Side-chain swaps in a minibinder against CheY

The binder covers a patch of helix, strand and connecting loop on the chemotaxis protein CheY from Bacteroidota. All structures and changes in binding described here come from computation, and none has been measured.

Target sequence: MKVSSPLNIFIVDDDVMMAEMLRDQITHNTTHSVSLFHTGEECIKHVIEKPDVIILDYYLNSKNLDASNGMEVLKAIKKVHPEIHVIFLSSQERYGVAMQVLQKGAEYYIIKDKEAFGKIEKILQGIAADI

Starting binder: SSHSRRLVELLKLVLRKVRAKFGAELSFDDFDDFSEEVPRLFDEFFEQNPQFDINTIDPEEIADAFIRFLEEWLAQ

Predicted complex (target, then binder):
Amino acid sequence: MKVSSPLNIFIVDDDVMMAEMLRDQITHNTTHSVSLFHTGEECIKHVIEKPDVIILDYYLNSKNLDASNGMEVLKAIKKVHPEIHVIFLSSQERYGVAMQVLQKGAEYYIIKDKEAFGKIEKILQGIAADI
Amino acid sequence: SSHSRRLVELLKLVLRKVRAKFGAELSFDDFDDFSEEVPRLFDEFFEQNPQFDINTIDPEEIADAFIRFLEEWLAQ
């Protein structure tokens, strides 16, 4: 019915295989553009490109303990670019963490489970419809 | 499933109720300090009250129970 606008999407996750699977699912039936970043620092260098959506994992420092975690990345993005939609993706169902990310400007908090990709697709459809 | 939707609905409701209930009662700095504790206290609330299941209990009921939990915590 309604034709969705193509979105420019960043995925930030140090789990390379999962990030690639999510990109493939997002782009399978859409005209969306997806860029992958495996550290928060690399994502931040590229936010000047003004993505519409950032899908952001909390545990970005599992392979490099000095790397910023997802909360730090969220804060940095929202300080400069509050208009960017942020979808938080996490392997942990901790309600306090979910509350913290929503307080800092994330719009969604999604648990990494077998339904996560479908939930992300629905959220992206909603964002695309509003643009 | 509606789990993610119910969780986000609950969280937004809780944050709104916390500001409405405690925002006028505390100074700006005291409310800011209190607000930093709220996420930890939310986890503690669910640990102490396993009967509250976000999949089956009305978000408003859970939020109201949590507000009472916070009132008790502040009164200590």

The binder has 76 residues, and every residue numbered above that belongs to the target. Each step makes one or two swaps in the template, meaning the best design so far, and is judged against it.

Step 1. What does Leu15Arg, in the binder's first helix, do to binding? Prediction: The swap is harmful. Leu15 rests against target Met99 and Gln103, whereas the arginine variant has no reliable pose. Trading a compact nonpolar side chain for a long, charged one may cost packing that this template depends on.

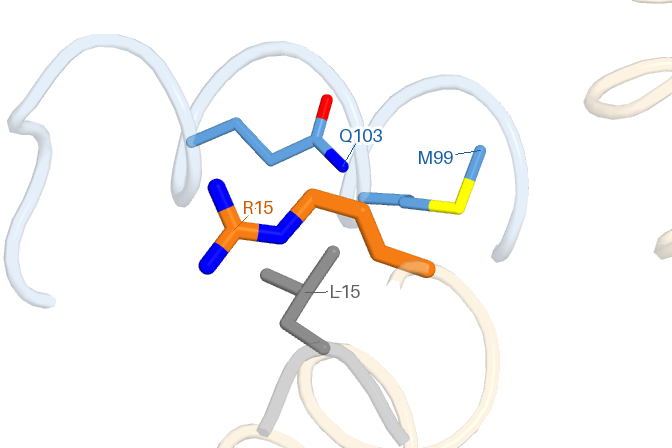
Leu15Arg beside target Met99 and Gln103, with the old side chain gray, the new one orange and the target's residues blue. Dashes in these pictures mark polar contacts in a single prediction; some don't hold up in repeat predictions, and the text doesn't count them.

Step 2. How does Leu15Phe fare? Prediction: It binds worse. The position stays nonpolar, but the model cannot confidently place the binder. A rigid ring may fit poorly where leucine meets Met99 and Gln103.

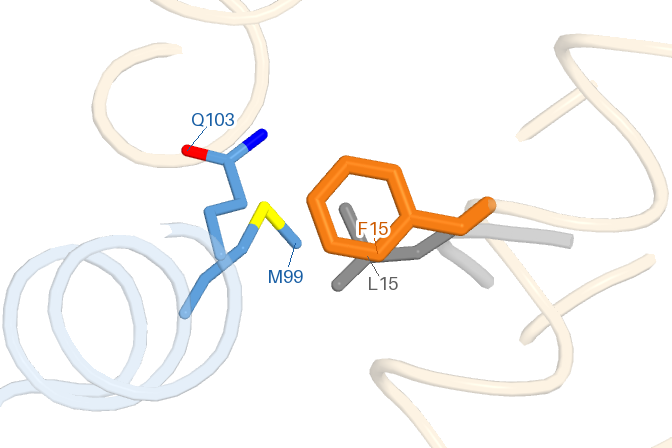
Leu15Phe near target Met99 and Gln103, with the variant laid onto the earlier design's pose.

Step 3. What follows from Phe42Gln, in the second helix? Prediction: The variant comes out behind. Phe42 lies against target Tyr95 and Met99, both good partners for an aromatic ring. Polar glutamine probably cannot replace that packing, and the pose becomes uncertain.

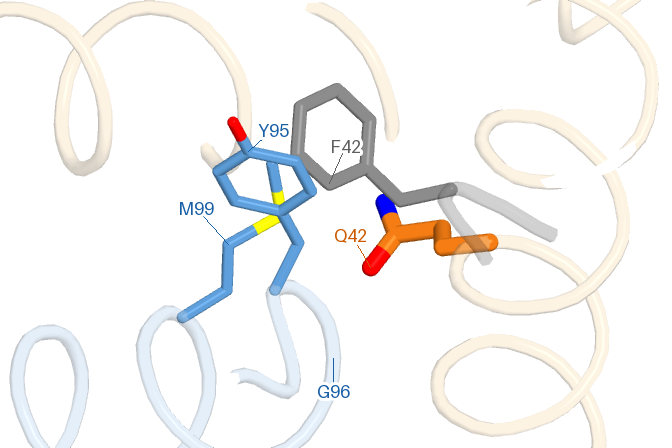
Phe42Gln with target Tyr95, Gly96 and Met99.

Step 4. What about Lys12Arg/Val38Ala, one swap in each helix? Prediction: Together they are harmful. Lys12 only grazes target Glu107, while Val38 sits against Met99. No dependable complex emerges. Shortening the valine looks the likelier cause, since arginine keeps the charge, but this step cannot separate them.

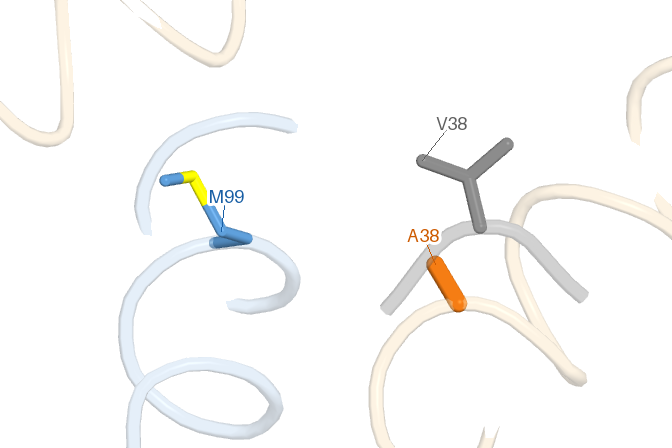
Val38Ala next to target Met99.

Step 5. How does Asp43Gln, in the second helix, compare? Prediction: It binds worse. Asp43 forms a salt bridge with target Arg94 and hydrogen bonds to the backbone of Tyr95 and Gly96. Glutamine is longer and neutral, so it plausibly suits neither role, and its pose is unresolved.

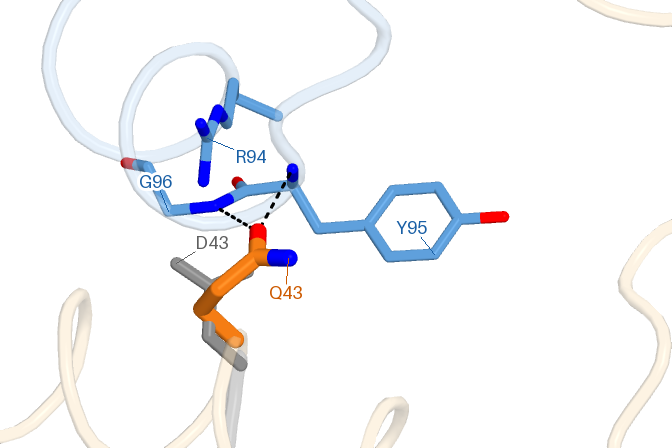
Asp43Gln with target Arg94, Tyr95 and Gly96.

Step 6. What is the effect of Ser4Glu, early in the first helix? Prediction: It is helpful. Ser4 touches and hydrogen bonds to target Lys119. Glutamate keeps the packing, makes a salt bridge with that lysine and reaches the backbone of Ile111 for a hydrogen bond. Binder Val8 also gains contact with Leu102. The charge pairing is a likely source of the gain, and Glu4 joins the template.

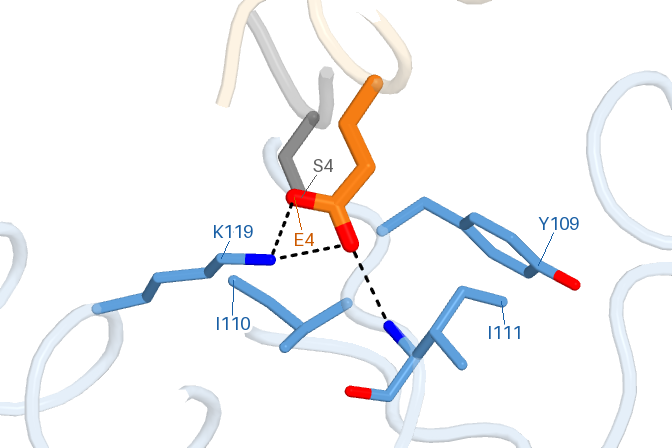
Ser4Glu with target Tyr109, Ile110, Ile111 and Lys119.

Step 7. What does Val38Ala do by itself? Prediction: It comes out far behind. Valine's branched side chain meets Met99, and with alanine the binder has no trustworthy placement. A lone methyl group is presumably too short to fill the space. This swap could therefore account for step 4.

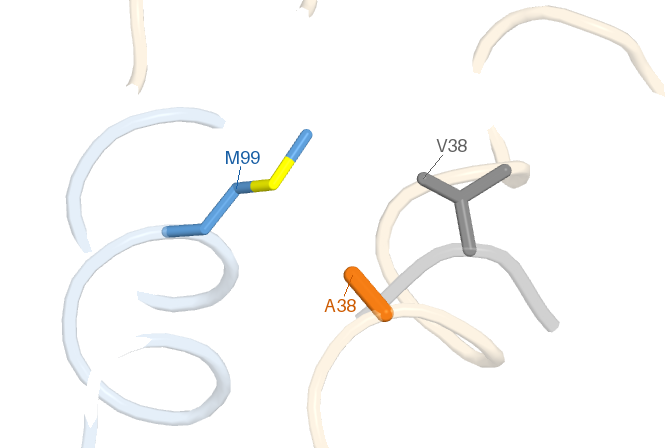
Val38Ala beside target Met99.

Step 8. How does Val14Phe, in the first helix, turn out? Prediction: Binding is much worse. Val14 is another neighbor of Met99, and the ring leaves the pose in doubt. Crowding is a reasonable guess: extra nonpolar surface is useful only where there is room.

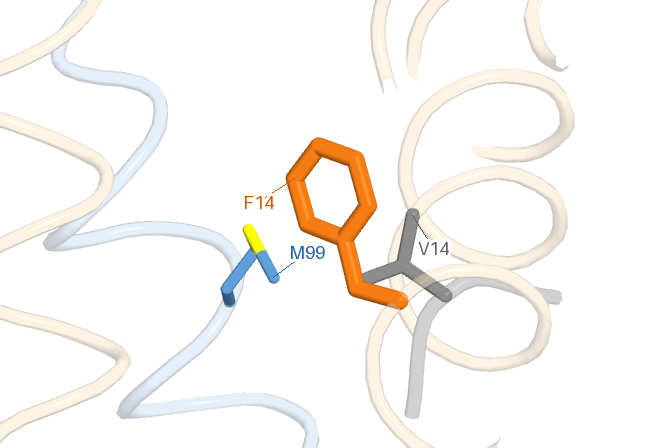
Val14Phe beside target Met99.

Step 9. What happens with Asp43Asn? Prediction: It is very harmful. In this template Asp43 hydrogen bonds to the Gly96 backbone, and the asparagine variant finds no convincing pose. Asparagine is almost the same size, so the losses with both amides suggest that the negative carboxylate matters.

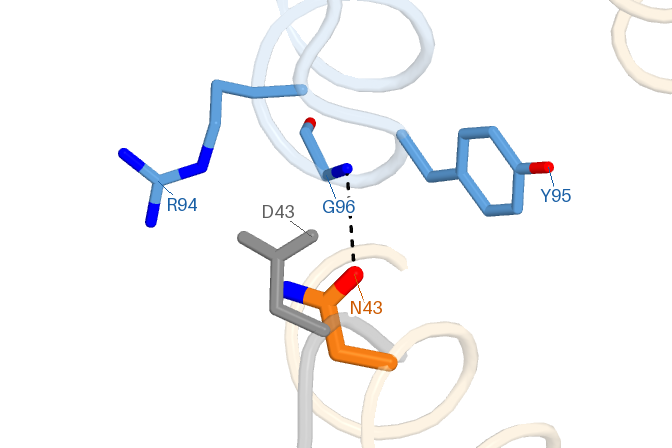
Asp43Asn with target Arg94, Tyr95 and Gly96.

Step 10. Where does Ser35Ile, in the second helix, leave the design? Prediction: The swap is harmless, with binding about level. Serine and isoleucine both just brush target Gln103, so the position seems too peripheral for added bulk to count. The template keeps serine.

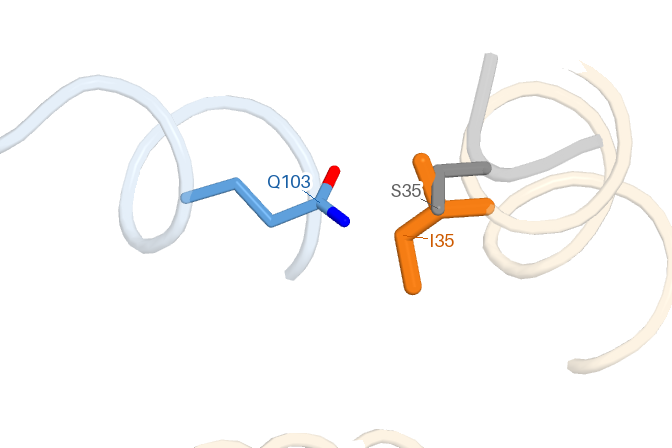
Ser35Ile near target Gln103.

Step 11. What comes of Pro39Trp, also in the second helix? Prediction: Binding is essentially unchanged. Tryptophan covers Gly96, Met99 and Gln100 as proline does, and adds a hydrogen bond to Gln103. Binder Leu7, Leu11 and Ser35 pick up contacts, but His3 loses its packing on Glu93, Glu4 its bond to Ile111, and Leu11 its touch on Ala98. Gains and losses may cancel, and proline stays.

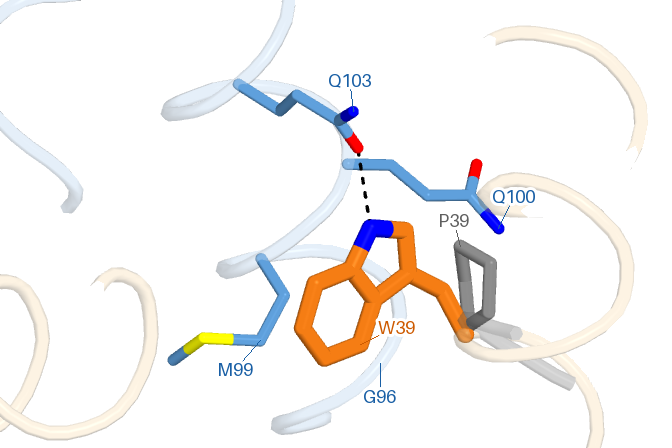
Pro39Trp with target Gly96, Met99, Gln100 and Gln103.

Step 12. How does Leu11Arg/Pro39Ala fare? Prediction: The pair comes out far behind. Leu11, in the first helix, nestles against Ala98, Met99 and Leu102, and Pro39 covers Gly96, Met99 and Gln100. The variant cannot be placed with confidence. A charge on that nonpolar patch could be costly, as could the smaller alanine, but neither is tested alone.

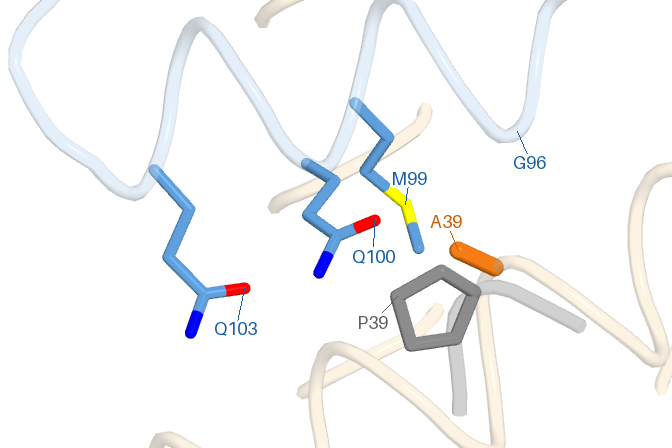
Pro39Ala with target Gly96, Met99, Gln100 and Gln103.

Step 13. And Leu15Asn/Val38Ala? Prediction: This variant binds much worse. Both original side chains touch Met99, with Leu15 also reaching Gln103, and no firm pose remains. Val38Ala alone already causes a large predicted loss, so little can be learned about asparagine.

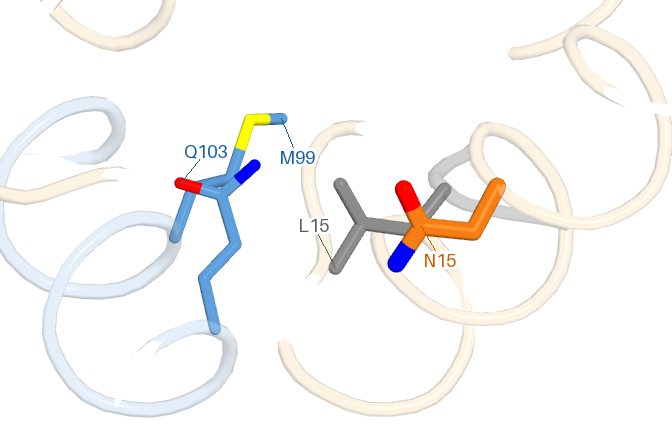
Leu15Asn near target Met99 and Gln103, with the variant laid onto the earlier design's pose.

Step 14. What does Ile54Tyr, in a binder loop, bring? Prediction: It is harmful. Ile54 leans on target Tyr95, while the tyrosine variant docks ambiguously. The larger ring may not fit there, though the contacts do not establish why.

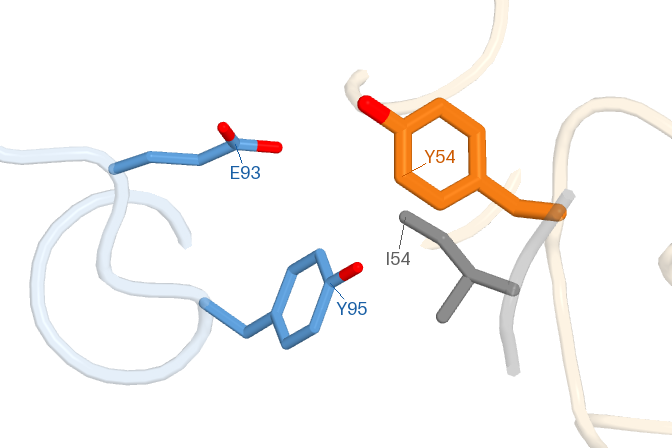
Ile54Tyr near target Glu93 and Tyr95.

Step 15. How does Asp29Gly/Ser35Ile, both in the second helix, compare? Prediction: It comes out about even. Position 29 has no lasting target contact with either residue, and position 35 still only skims Gln103. A new salt bridge between binder Glu36 and target Lys104 brings no evident benefit. Neither swap is kept.

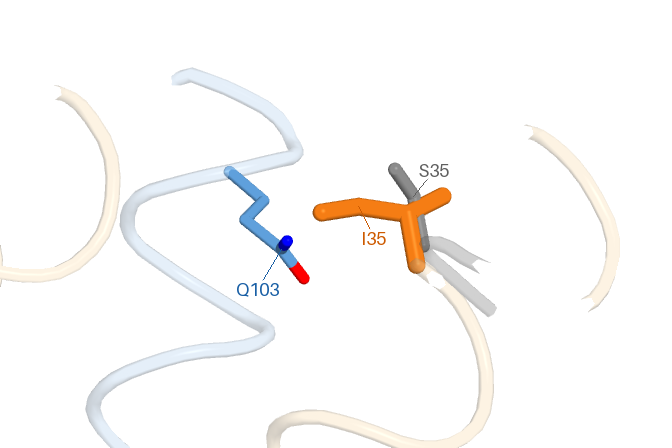
Ser35Ile beside target Gln103.

Step 16. What results from Phe42Pro/Ile54Leu? Prediction: Binding is far worse. Both original residues contact Tyr95, Phe42 also meets Met99, and the variant's placement is unreliable. Proline removes the ring and can distort a helix, making it the stronger suspect, but the leucine's share is unknown.

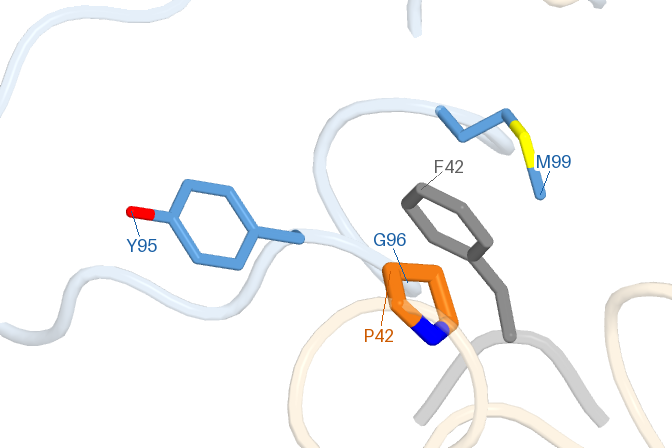
Phe42Pro with target Tyr95, Gly96 and Met99.

Step 17. What does Ser1Tyr/Leu11Val do? Prediction: The pair comes out ahead. Ser1, at the binder's tip, faintly touches Lys119, and tyrosine has no stable contact. Val11 keeps Met99 and Leu102 but gives up Ala98, which binder Leu7 now reaches. The smaller residue may let the helix settle differently, although neither swap can be credited alone. Both enter the template.

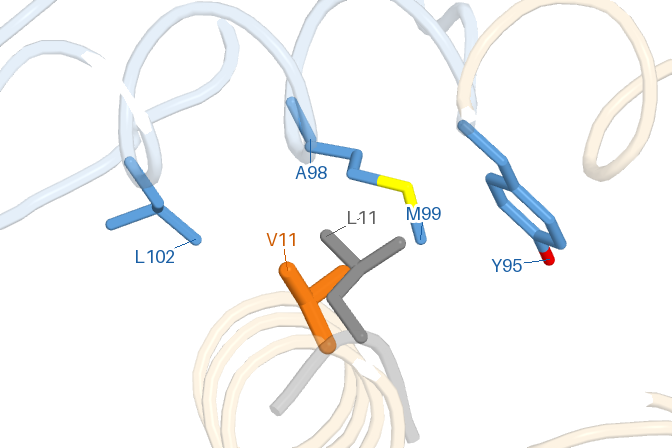
Leu11Val with target Tyr95, Ala98, Met99 and Leu102.

Step 18. How does Leu15Arg fare in the template carrying Tyr1, Glu4 and Val11? Prediction: It is helpful. Arginine leaves Met99 and only brushes Gln103. Meanwhile binder Tyr1 gains packing against Tyr108 and Ile123, and Val8 against Tyr108; Glu4 loses its contacts with Ile111, and His3 its packing on Glu93. The gain may come from a repositioned first helix, since arginine itself touches so little. The reversal from step 1 shows that a swap's effect depends on the surrounding sequence. Arg15 is kept.

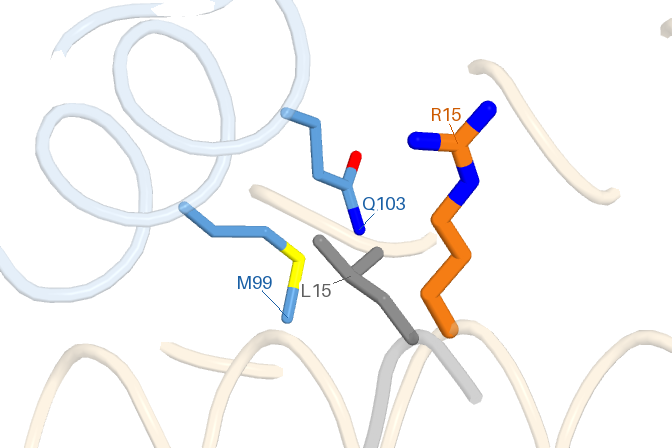
Leu15Arg with target Met99 and Gln103.

The best design overall carries Ser1Tyr/Ser4Glu/Leu11Val/Leu15Arg. It is predicted to bind far better than the starting binder, with a confidently modelled interface.

Final binder: YSHERRLVELVKLVRRKVRAKFGAELSFDDFDDFSEEVPRLFDEFFEQNPQFDINTIDPEEIADAFIRFLEEWLAQ

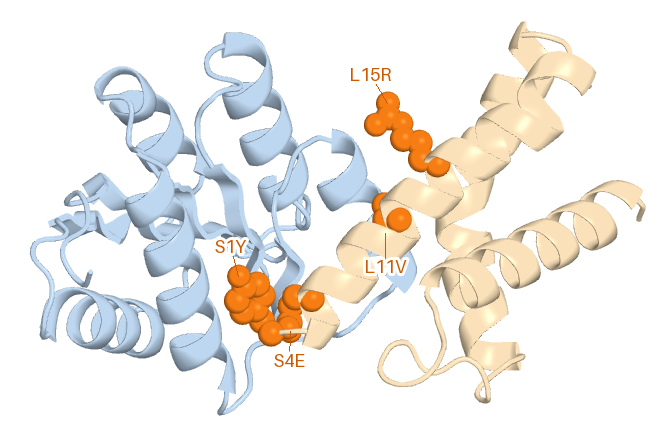
The whole final complex, with the target pale blue, the binder pale orange and side chains that differ from the start as orange spheres.

The predictions favor close nonpolar packing around target Tyr95, Met99 and Leu102. Binder Leu7, Phe42 and Phe46 meet Tyr95, while Val11, Val14, Val38, Pro39 and Phe42 surround Met99. Fit matters: valine is preferred to phenylalanine at 14 and to alanine at 38, phenylalanine to glutamine at 42, and isoleucine to tyrosine at 54. Position 39 accepts proline or tryptophan, and 29 and 35 appear tolerant.

The models also favor two acidic side chains, Asp43 by target Arg94 and the neighboring backbone, and Glu4 against Lys119. In the final model Tyr1, Arg5 and Val8 extend the interface over Tyr108, and Arg15 is favored only with the other three swaps present. The changes to avoid, on these predictions, are neutralizing Asp43, removing the ring at 42, and shrinking Val38 or enlarging Val14 beside Met99.